# A minibinder on the surface of Endonuclease III

The surface our binder covers has loops at one end and a stretch rich in arginine and lysine at the other. It belongs to Endonuclease III, a DNA repair enzyme, here from Chloroflexota.

Target sequence: MPPGSSATPQEQAQAVFHRLQHLYGDPPSFPRLDPISELVCTIISQNTNDRLRDQAYKTLRQRFPTWEQVRDAPEDQVVGAIQVAGLGQTKGPHIQSALRRITTERGRLELEFLRGMPVEEAKGWLTAMKGVGPKTAAIVLLFSLDRPAFPVDTHIHRVSRRLGLVPQSTSREKAHQLLEQLMPPETYYPLHLNLIRHGREVCVARKPRCDQCPLRDLCQYYSSITVPQE

Starting binder, 86 residues: ELDFDEPGNLFEQLRNRASELLAIFAGTSTPVPPTLLRILRGDDGDLDIDDLEEVVENMTDEQYERFKAVVRAAQAAARAEAARAR

The predicted pose of the binder on its target:
Amino acid sequence: MPPGSSATPQEQAQAVFHRLQHLYGDPPSFPRLDPISELVCTIISQNTNDRLRDQAYKTLRQRFPTWEQVRDAPEDQVVGAIQVAGLGQTKGPHIQSALRRITTERGRLELEFLRGMPVEEAKGWLTAMKGVGPKTAAIVLLFSLDRPAFPVDTHIHRVSRRLGLVPQSTSREKAHQLLEQLMPPETYYPLHLNLIRHGREVCVARKPRCDQCPLRDLCQYYSSITVPQE
Amino acid sequence: ELDFDEPGNLFEQLRNRASELLAIFAGTSTPVPPTLLRILRGDDGDLDIDDLEEVVENMTDEQYERFKAVVRAAQAAARAEAARAR
């Protein structure tokens, strides 16, 4: 029998949120980047780690103090500035293409108009840019524009499937939509950060540390490995 | 344990070693993870480095040791390439 068979999926998700909040606390408040800077930083972050992302971002800003300068620079200079984060030959053109598209469609480098756009339309507008997938779009919307879009990374995808918050067969891309149906928008930011931390520290990919997990009684995976008496 | 915090180009270096990576699963009941196939095809635009954890999630210990060896070789090649570029 799945845990919480008499509880709604929303009630299960709220229980998960509250237990993770109790375990990890409220995530610290971070200075927010403006939406253009968040978009560029998030593209740089692809296929790398936080330290190399920050180093590449710092170098890019030092060489090109404005985003207009990044947009208009020779491609090889943008690529070179961010290459420490890897995939500069891909990320550089994607950054410049995104900045050029924003300028062409809006007349200047701003994304504030996304605040007034319906969220699903805003997601579609962002994901139409090369190098911007559902996770990147949700990060920009949630982190820099305070819009209710839930970013899903590999940790959230694994943990949510194991718990049974989404079906086992759920793709990374579909998980964004399904998880948004379960949680109030005000929980998105703290839940996102705490699910990632939980996946890194407890519900790890290989040999999850279920004996240390406060979610065991809510967890479909754990129920499946502790065989109940028939 | 693998350290995925190494500098740049790891996915490209893994693509260069596609036959070694696919061989880990050959003749076993473990299907090739979809995330690995995406990396090998170059369809990795919204992936991050932590997505390699999905690749290893269901590996046997023997498969994982073989995977770690391939990753370490890819990281060594990436470091050597970076040193030459300076």
């Amino acid at each position: 029998m799945p845990p919480g068979s008499s509880a709604t999926p929303q009630e299960q998700a709220q229980a998960v949120f509250h237990r993770l909040q109790h375990l990890y606390g409220d995530p610290p408040s971070f200075p927010r980047l403006d939406p253009i800077s968040e978009l560029v930083c998030t593209i740089i972050s692809q296929n790398t780690n936080d330290r190399l992302r920050d180093q590449a971002y710092k170098t890019l800003r030092q060489r090109f103090p404005t985003w207009e300068q990044v947009r208009d620079a020779p491609e090889d200079q943008v690529v070179g500035a961010i290459q420490v984060a890897g995939l500069g030959q891909t990320k550089g053109p994607h950054i410049q293409s995104a900045l050029r598209r924003i300028t062409t469609e809006r007349g200047r480098l701003e994304l504030e108009f996304l605040r007034g756009m319906p969220v699903e339309e805003a997601k579609g507008w962002l994901t139409a840019m090369k190098g911007v997938g559902p996770k990147t779009a949700a990060i920009v919307l949630l982190f820099s524009l305070d819009r209710p879009a839930f970013p899903v990374d590999t940790h959230i995808h694994r943990v949510s499937r194991r718990l049974g918050l989404v079906p086992q067969s759920t793709s990374r891309e579909k998980a964004h939509q399904l998880l948004e149906q379960l949680m109030p928008p005000e929980t998105y930011y703290p839940l996102h950060l705490n699910l990632i931390r939980h996946g890194r520290e407890v519900c790890v990919a290989r040999k999850p540390r279920c004996d240390q997990c406060p979610l065991r009684d809510l967890c479909q995976y754990y129920s499946s490995i502790t065989v109940p008496q028939e | 344990e693998l350290d995925f915090d190494e500098p740049g180009n790891l996915f490209e270096q893994l693509r260069n070693r596609a036959s070694e990576l696919l061989a880990i699963f050959a003749g076993t009941s473990t299907p090739v993870p979809p995330t690995l196939l995406r990396i090998l095809r170059g369809d990795d635009g919204d992936l991050d480095i932590d997505d390699l954890e999905e690749v290893v999630e269901n590996m046997t210990d023997e498969q994982y040791e073989r995977f770690k060896a391939v990753v370490r070789a890819a990281q060594a090649a990436a470091r050597a390439e970076a040193a030459r570029a300076r």

Every structure and outcome here is computed rather than measured, with each sequence change judged by how a model rates the predicted interface.

At the outset, the binder's central loop lies against the target's Gln46, Asn47 and Lys135, while its third and fourth helices face the target's His155 and several arginines. Each step makes a few swaps in the incumbent, the best design so far.

## The central loop and the third helix

We begin with N9Y, D48N, I49F and D50E, which together produce tighter predicted binding than the starting design. On the binder's first helix, Tyr9 hydrogen-bonds to the target's Gln83 and rests on Leu87, where asparagine only grazed the surface. Phe49 keeps the packing against the target's Asn47 and Thr48 and adds a backbone hydrogen bond. Glu50, like the aspartate before it, engages the target's His155 and Arg200, though it sits near the like-charged Asp153. The new contacts may outweigh the salt bridge to Lys135 that Asn48 gives up. All four swaps carry forward.

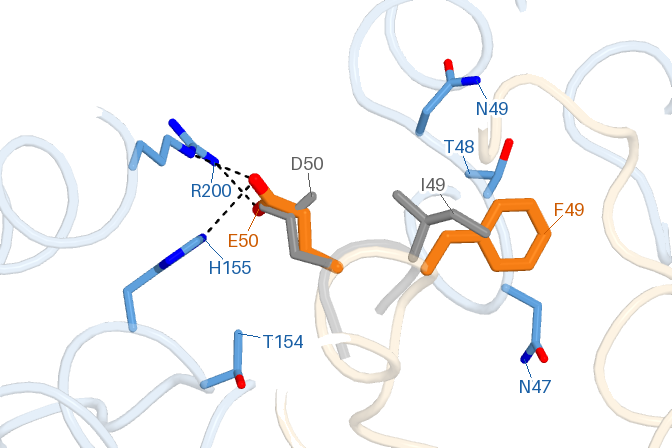
D50E and I49F near the target's Asn47, Thr48, His155 and Arg200, with old side chains gray, new ones orange and target residues blue. Dashes in these pictures mark polar contacts in a single prediction; the description keeps to bonds found in a majority of the models.

Next come G8W and E57K; in predicted standing, they fall far below the incumbent. Trp8, in the binder's opening loop, finds new packing on the target's Leu52 and Val84 through Gly86, but the binder's Tyr9 loses its hydrogen bond. On the third helix, Lys57 turns a salt bridge with the target's Arg161 into a meeting of positive charges, a plausible cost.

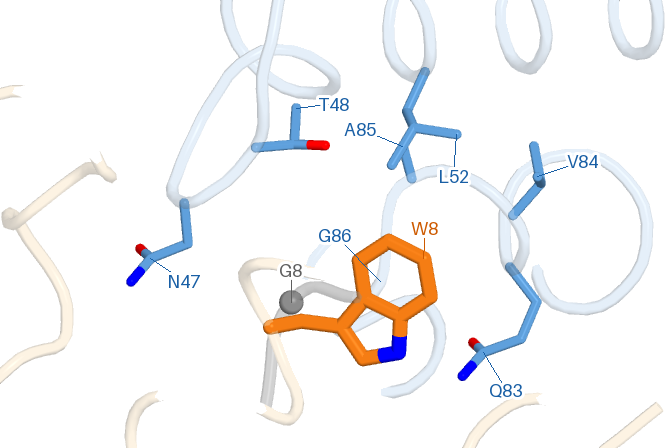
G8W beside the target's Leu52, Val84, Ala85 and Gly86.

If the binder is given L47A, E50R and D61N, it is expected to bind far worse. The model cannot place it reliably, so we have no new contacts to read. The swaps shrink a loop residue and remove two acids that paired with the target's Arg200 and Arg206, which may be the trouble.

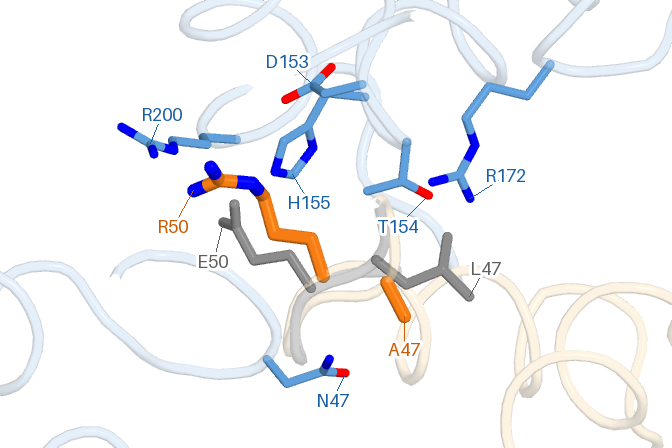
E50R and L47A with the target's Asn47, Asp153, His155 and Arg200.

Basically, G45I with V56E pushes predicted binding upward. In the central loop, Ile45 keeps glycine's backbone hydrogen bond to the target's Gln46 and adds a side chain that rests on Gly131. Glu56 still lies against the target's Arg206, although valine's backbone hydrogen bond is gone. The added packing may help, as may an acid in these basic surroundings. This is our new incumbent.

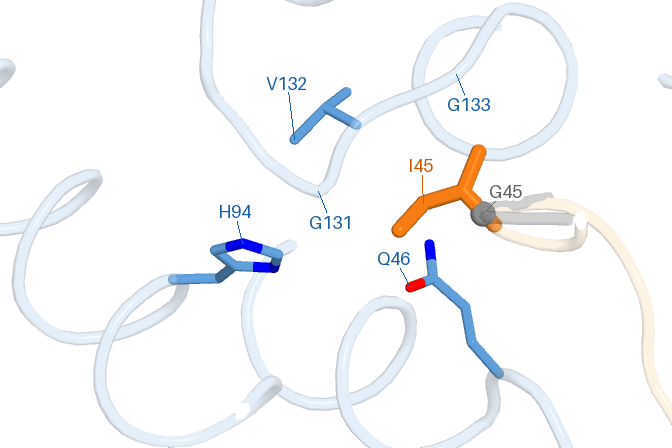
G45I beside the target's Gln46, Gly131 and Gly133.

## Along the target's arginines

We examine D5N, D61E and Y64F, and the predicted result is parity with the incumbent. On the fourth helix, Glu61 preserves the salt bridges to the target's Arg206 and Lys207, and Phe64 leans on Arg206 as tyrosine did. Asn5 gains a backbone hydrogen bond to the target's Arg51, while the binder's Glu57 loses some contacts. The chemistry is largely conserved, and the incumbent stays.

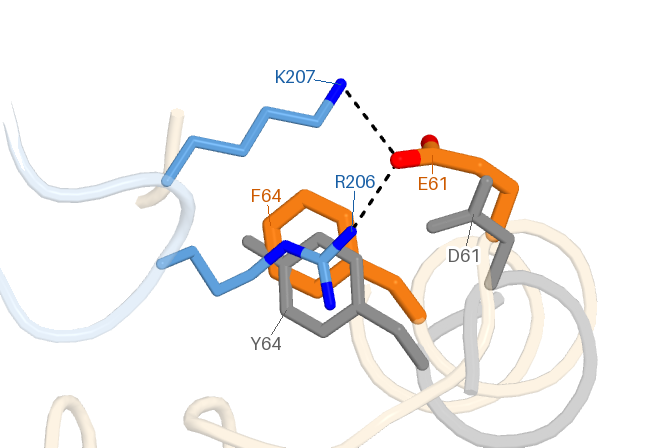
D61E and Y64F with the target's Arg206 and Lys207.

F11L with E50R, compared with the incumbent, produces much looser predicted binding. Leu11 touches the target's Asn47 just as phenylalanine did, so suspicion falls on the charge reversal. The binder's Arg50 does find a salt bridge, with the target's own Asp50, but it loses the hydrogen bond to His155 and brings positive charge close to Lys135 and Arg200.

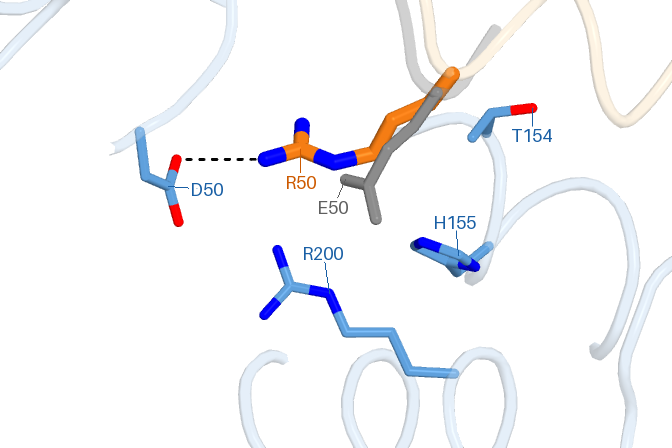
E50R among the target's Asp50, His155 and Arg200.

Take D5V, P7R, G8L and E57S; as modelled, the set badly underperforms the incumbent. In the opening loop, Arg7 gives up proline's packing on the target's Thr48 and Leu52, while Val5 and Leu8 contribute little contact. Ser57, short and neutral, loses glutamate's salt bridges to the target's Arg161 and Arg162. Either region could account for the drop.

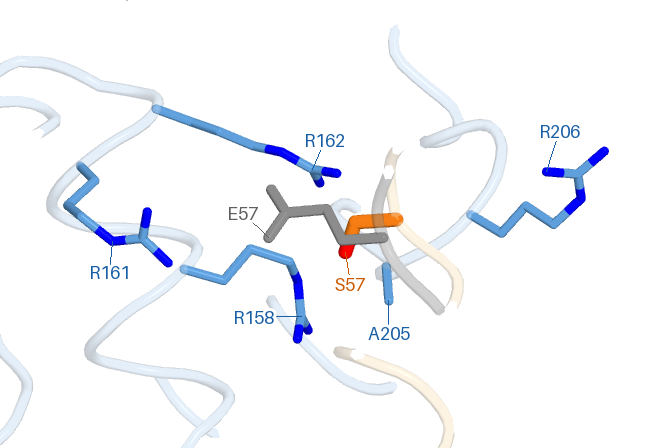
E57S facing the target's Arg158, Arg161 and Arg162.

Given E50L and E57Q, the binder is predicted to bind far worse. No dependable bound arrangement emerges. Glutamine has nearly the shape of glutamate and leucine is hydrophobic, but neither can form a salt bridge, so we may be seeing the price of neutralizing two acids that face arginines.

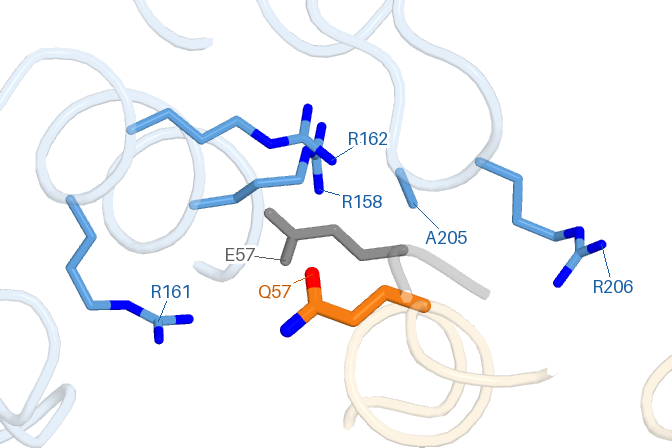
E57Q with the target's Arg158, Arg161 and Arg162.

E50Q with E57W pushes computed binding sharply downward. This time we have contacts to read. Gln50 only brushes the target's His155 and Arg200. Trp57 lies across Arg158, Arg161 and Arg162 without pairing with their charges, and the binder's Glu54 loses its salt bridge to Arg172. Covering these arginines seems a poor substitute for complementing them.

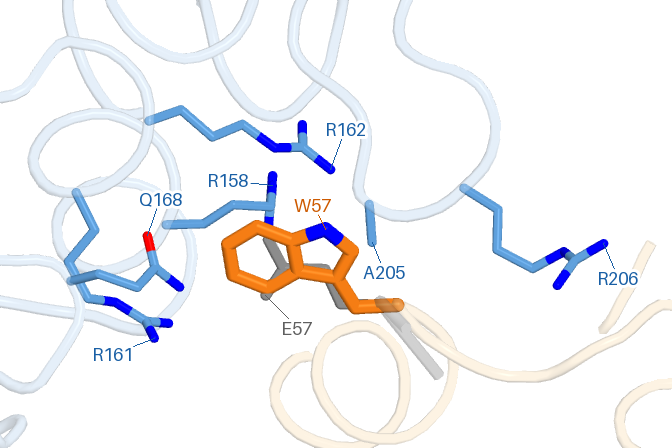
E57W against the target's Arg158, Arg161 and Arg162.

## Around the target's Leu87, Asn47 and Ala205

Now we examine D44F, L47I and E53L, and the result is a predicted gain over the incumbent. In the central loop, Phe44 trades a hydrogen bond to the target's Asn47 for hydrophobic contact with Leu87. Ile47 retains the main-chain hydrogen bond to Asn47. On the third helix, Leu53 settles on the target's Ala205, replacing a glutamate that was hardly engaged. Apparently some acids can give way to nonpolar packing. All three swaps carry forward.

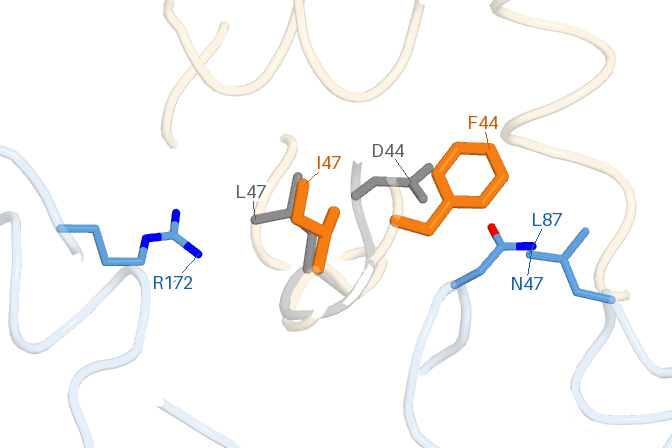
L47I and D44F with the target's Asn47, Leu87 and Arg172.

I47L and L53A, compared with this incumbent, produce equivalent predicted binding, so we keep neither. Leu47 makes the same backbone bond to the target's Asn47, and Ala53 mostly lets go of Ala205. That hints that Phe44 mattered most in the previous step, although no variant tests it alone.

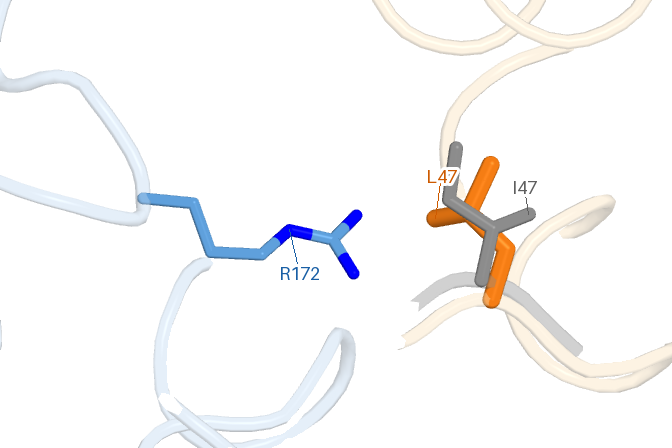
I47L with the target's Arg172.

Consider F4Y, D5E, F49M and L53F; in predicted standing, they match the incumbent. Tyr4 loses a backbone hydrogen bond to the target's Asn49, Glu5 loses a salt bridge to Arg51, and Phe53 only skims Ala205. Met49 leaves the target's Asn47 but keeps both packing and a backbone bond with Thr48. The lost contacts look dispensable, and the incumbent stays.

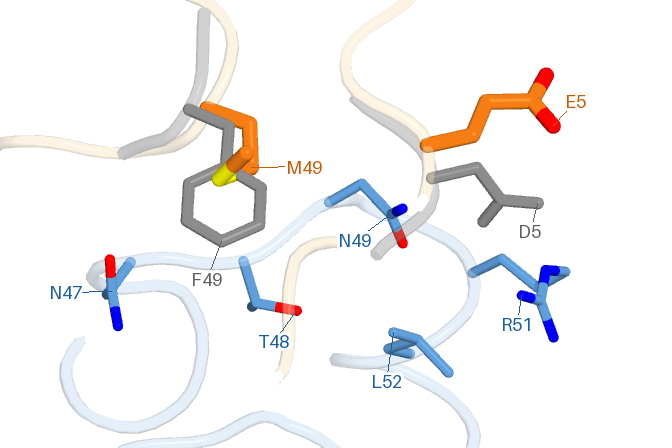
F49M and D5E near the target's Asn47, Thr48, Asn49 and Arg51.

If the binder receives Y9L, I45P and D46P, it is expected to bind far worse. The binder's Asp46 had nestled against the target's Gly133 and Lys135, with hydrogen bonds to Lys135 and Thr136. Proline has neither a carboxylate nor a backbone NH, and it ends up against Gln46, Asn47 and Leu87 instead. Leu9 and Pro45 hold no lasting contact. Two adjacent prolines probably reshape the loop as well.

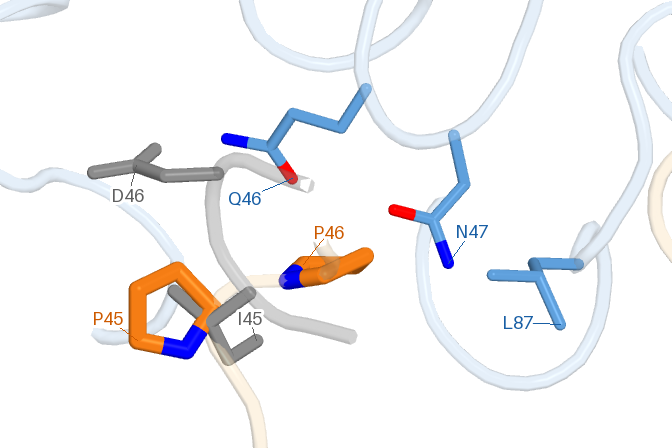
D46P and I45P, with the old binder laid onto the new pose, beside the target's Gln46, Asn47 and Leu87.

## Across the basic face and its edges

Basically, Y9S, F44D, E50D and E56V push predicted binding downward. Ser9 loses the hydrogen bond to the target's Gln83, and Asp44 leaves Leu87 for Asn47. Asp50 in the binder keeps the salt bridge to the target's Arg200 but here lets go of His155, while Val56 regains a backbone bond to Arg206. The loss is milder than when position 50 lost its negative charge, though the accompanying swaps differ too.

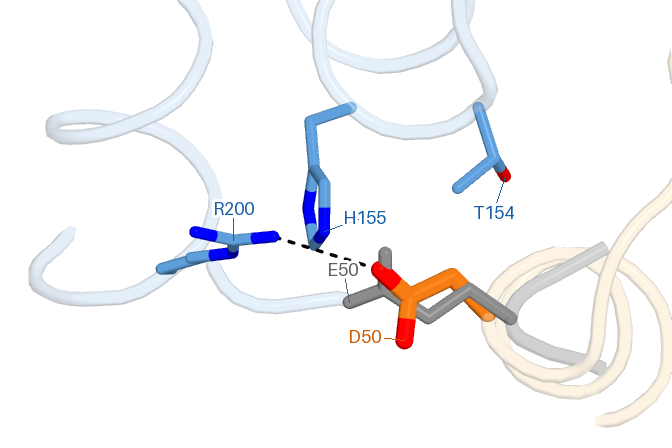
E50D with the target's Thr154, His155 and Arg200.

We examine E12D, F49S, D51I and E57I, and the predicted result is a large loss relative to the incumbent. Position 12 has no stable contact with either acid, and Ser49 holds the target's Thr48 but not Asn47. Ile51 forfeits the salt bridge to the target's Arg172. Ile57 preserves the packing on Arg158 and Ala205 but loses the bridge to Arg161, again suggesting that charge matters along this helix.

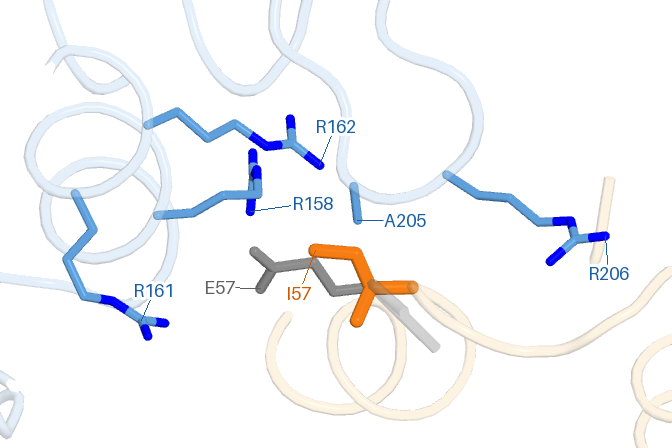
E57I with the target's Arg158, Arg161 and Ala205.

F4Y, D46S and E57K, set against the incumbent, produce much looser predicted binding. Tyr4 appeared earlier in a neutral set, so the other two are likelier causes. Ser46 keeps none of aspartate's hydrogen bonds to the target's Lys135 and Thr136, and the binder's Ile47 loses its backbone bond too. Lys57 again puts positive charge beside the target's Arg161.

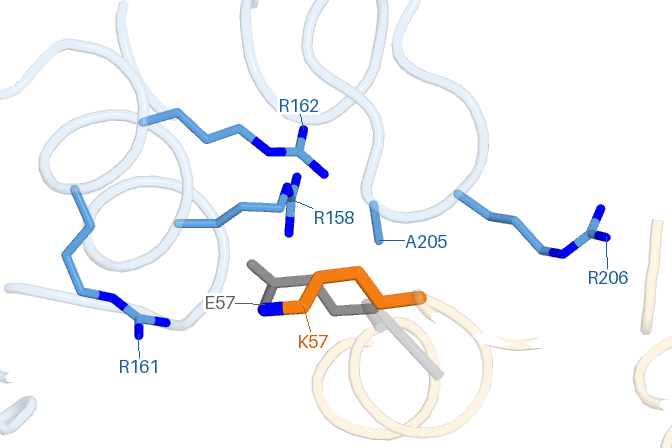
E57K facing the target's Arg158, Arg161 and Arg162.

Take T35V and Y64L; as modelled, they stand level with the incumbent, which stays. Position 35, on the binder's second helix, only grazes the target's Arg172 either way. Leu64 rests on the target's Arg206 as tyrosine and phenylalanine did, so an aromatic ring seems optional.

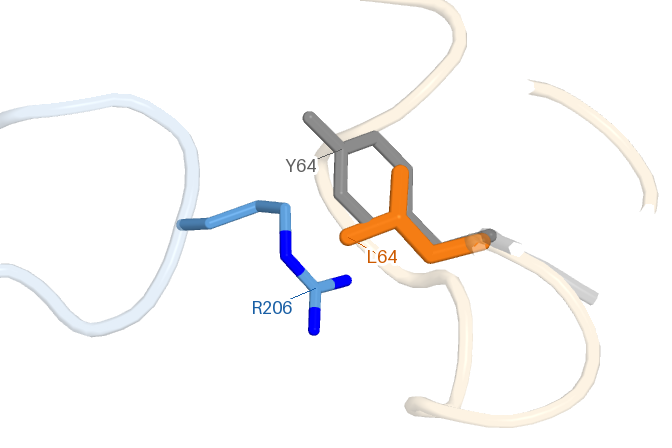
Y64L against the target's Arg206.

## What this surface asks of a binder

The best design is the one from step ten, carrying N9Y, D44F, G45I, L47I, D48N, I49F, D50E, E53L and V56E. It is predicted to bind far better than the start, with a confidently modelled interface.

Final binder: ELDFDEPGYLFEQLRNRASELLAIFAGTSTPVPPTLLRILRGDFIDINFEDLLEVEENMTDEQYERFKAVVRAAQAAARAEAARAR

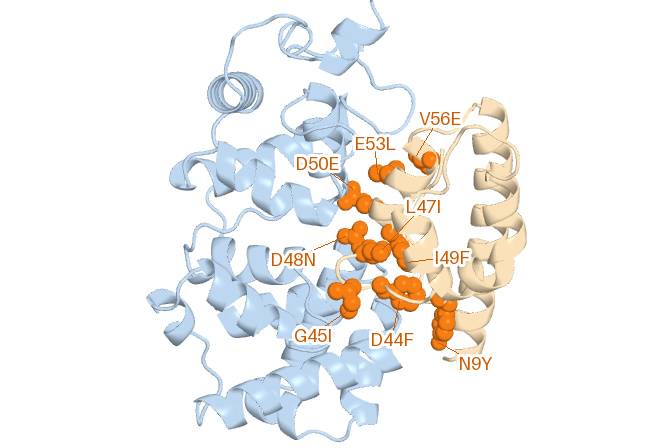
The whole final complex, with the target pale blue, the binder pale orange and side chains that differ from the start as orange spheres.

Because swaps always came in groups, the lessons for single positions are inferences. The predictions favor three acids on the binder: Asp46 for the target's Lys135 and Thr136, Glu50 for His155 and Arg200, and Glu57 for the arginines around Arg161. Every set that removed one of these charges fared far worse. The binder's Asp51, Glu54 and Asp61 extend that pattern to the target's Arg172, Arg206 and Lys207.

Against the target's loops, the predictions favor larger side chains in particular places: the binder's Tyr9 reaching Gln83, Phe44 on Leu87, Ile45 on Gly131, and phenylalanine or methionine at 49 on Thr48. Binder position 47 accepts leucine or isoleucine, and positions 4, 5, 35, 53 and 64 look tolerant. What the predictions discourage is prolines at 45 and 46, and any neutral or positive replacement for the acids at 46, 50 and 57, even one that still packs against the target.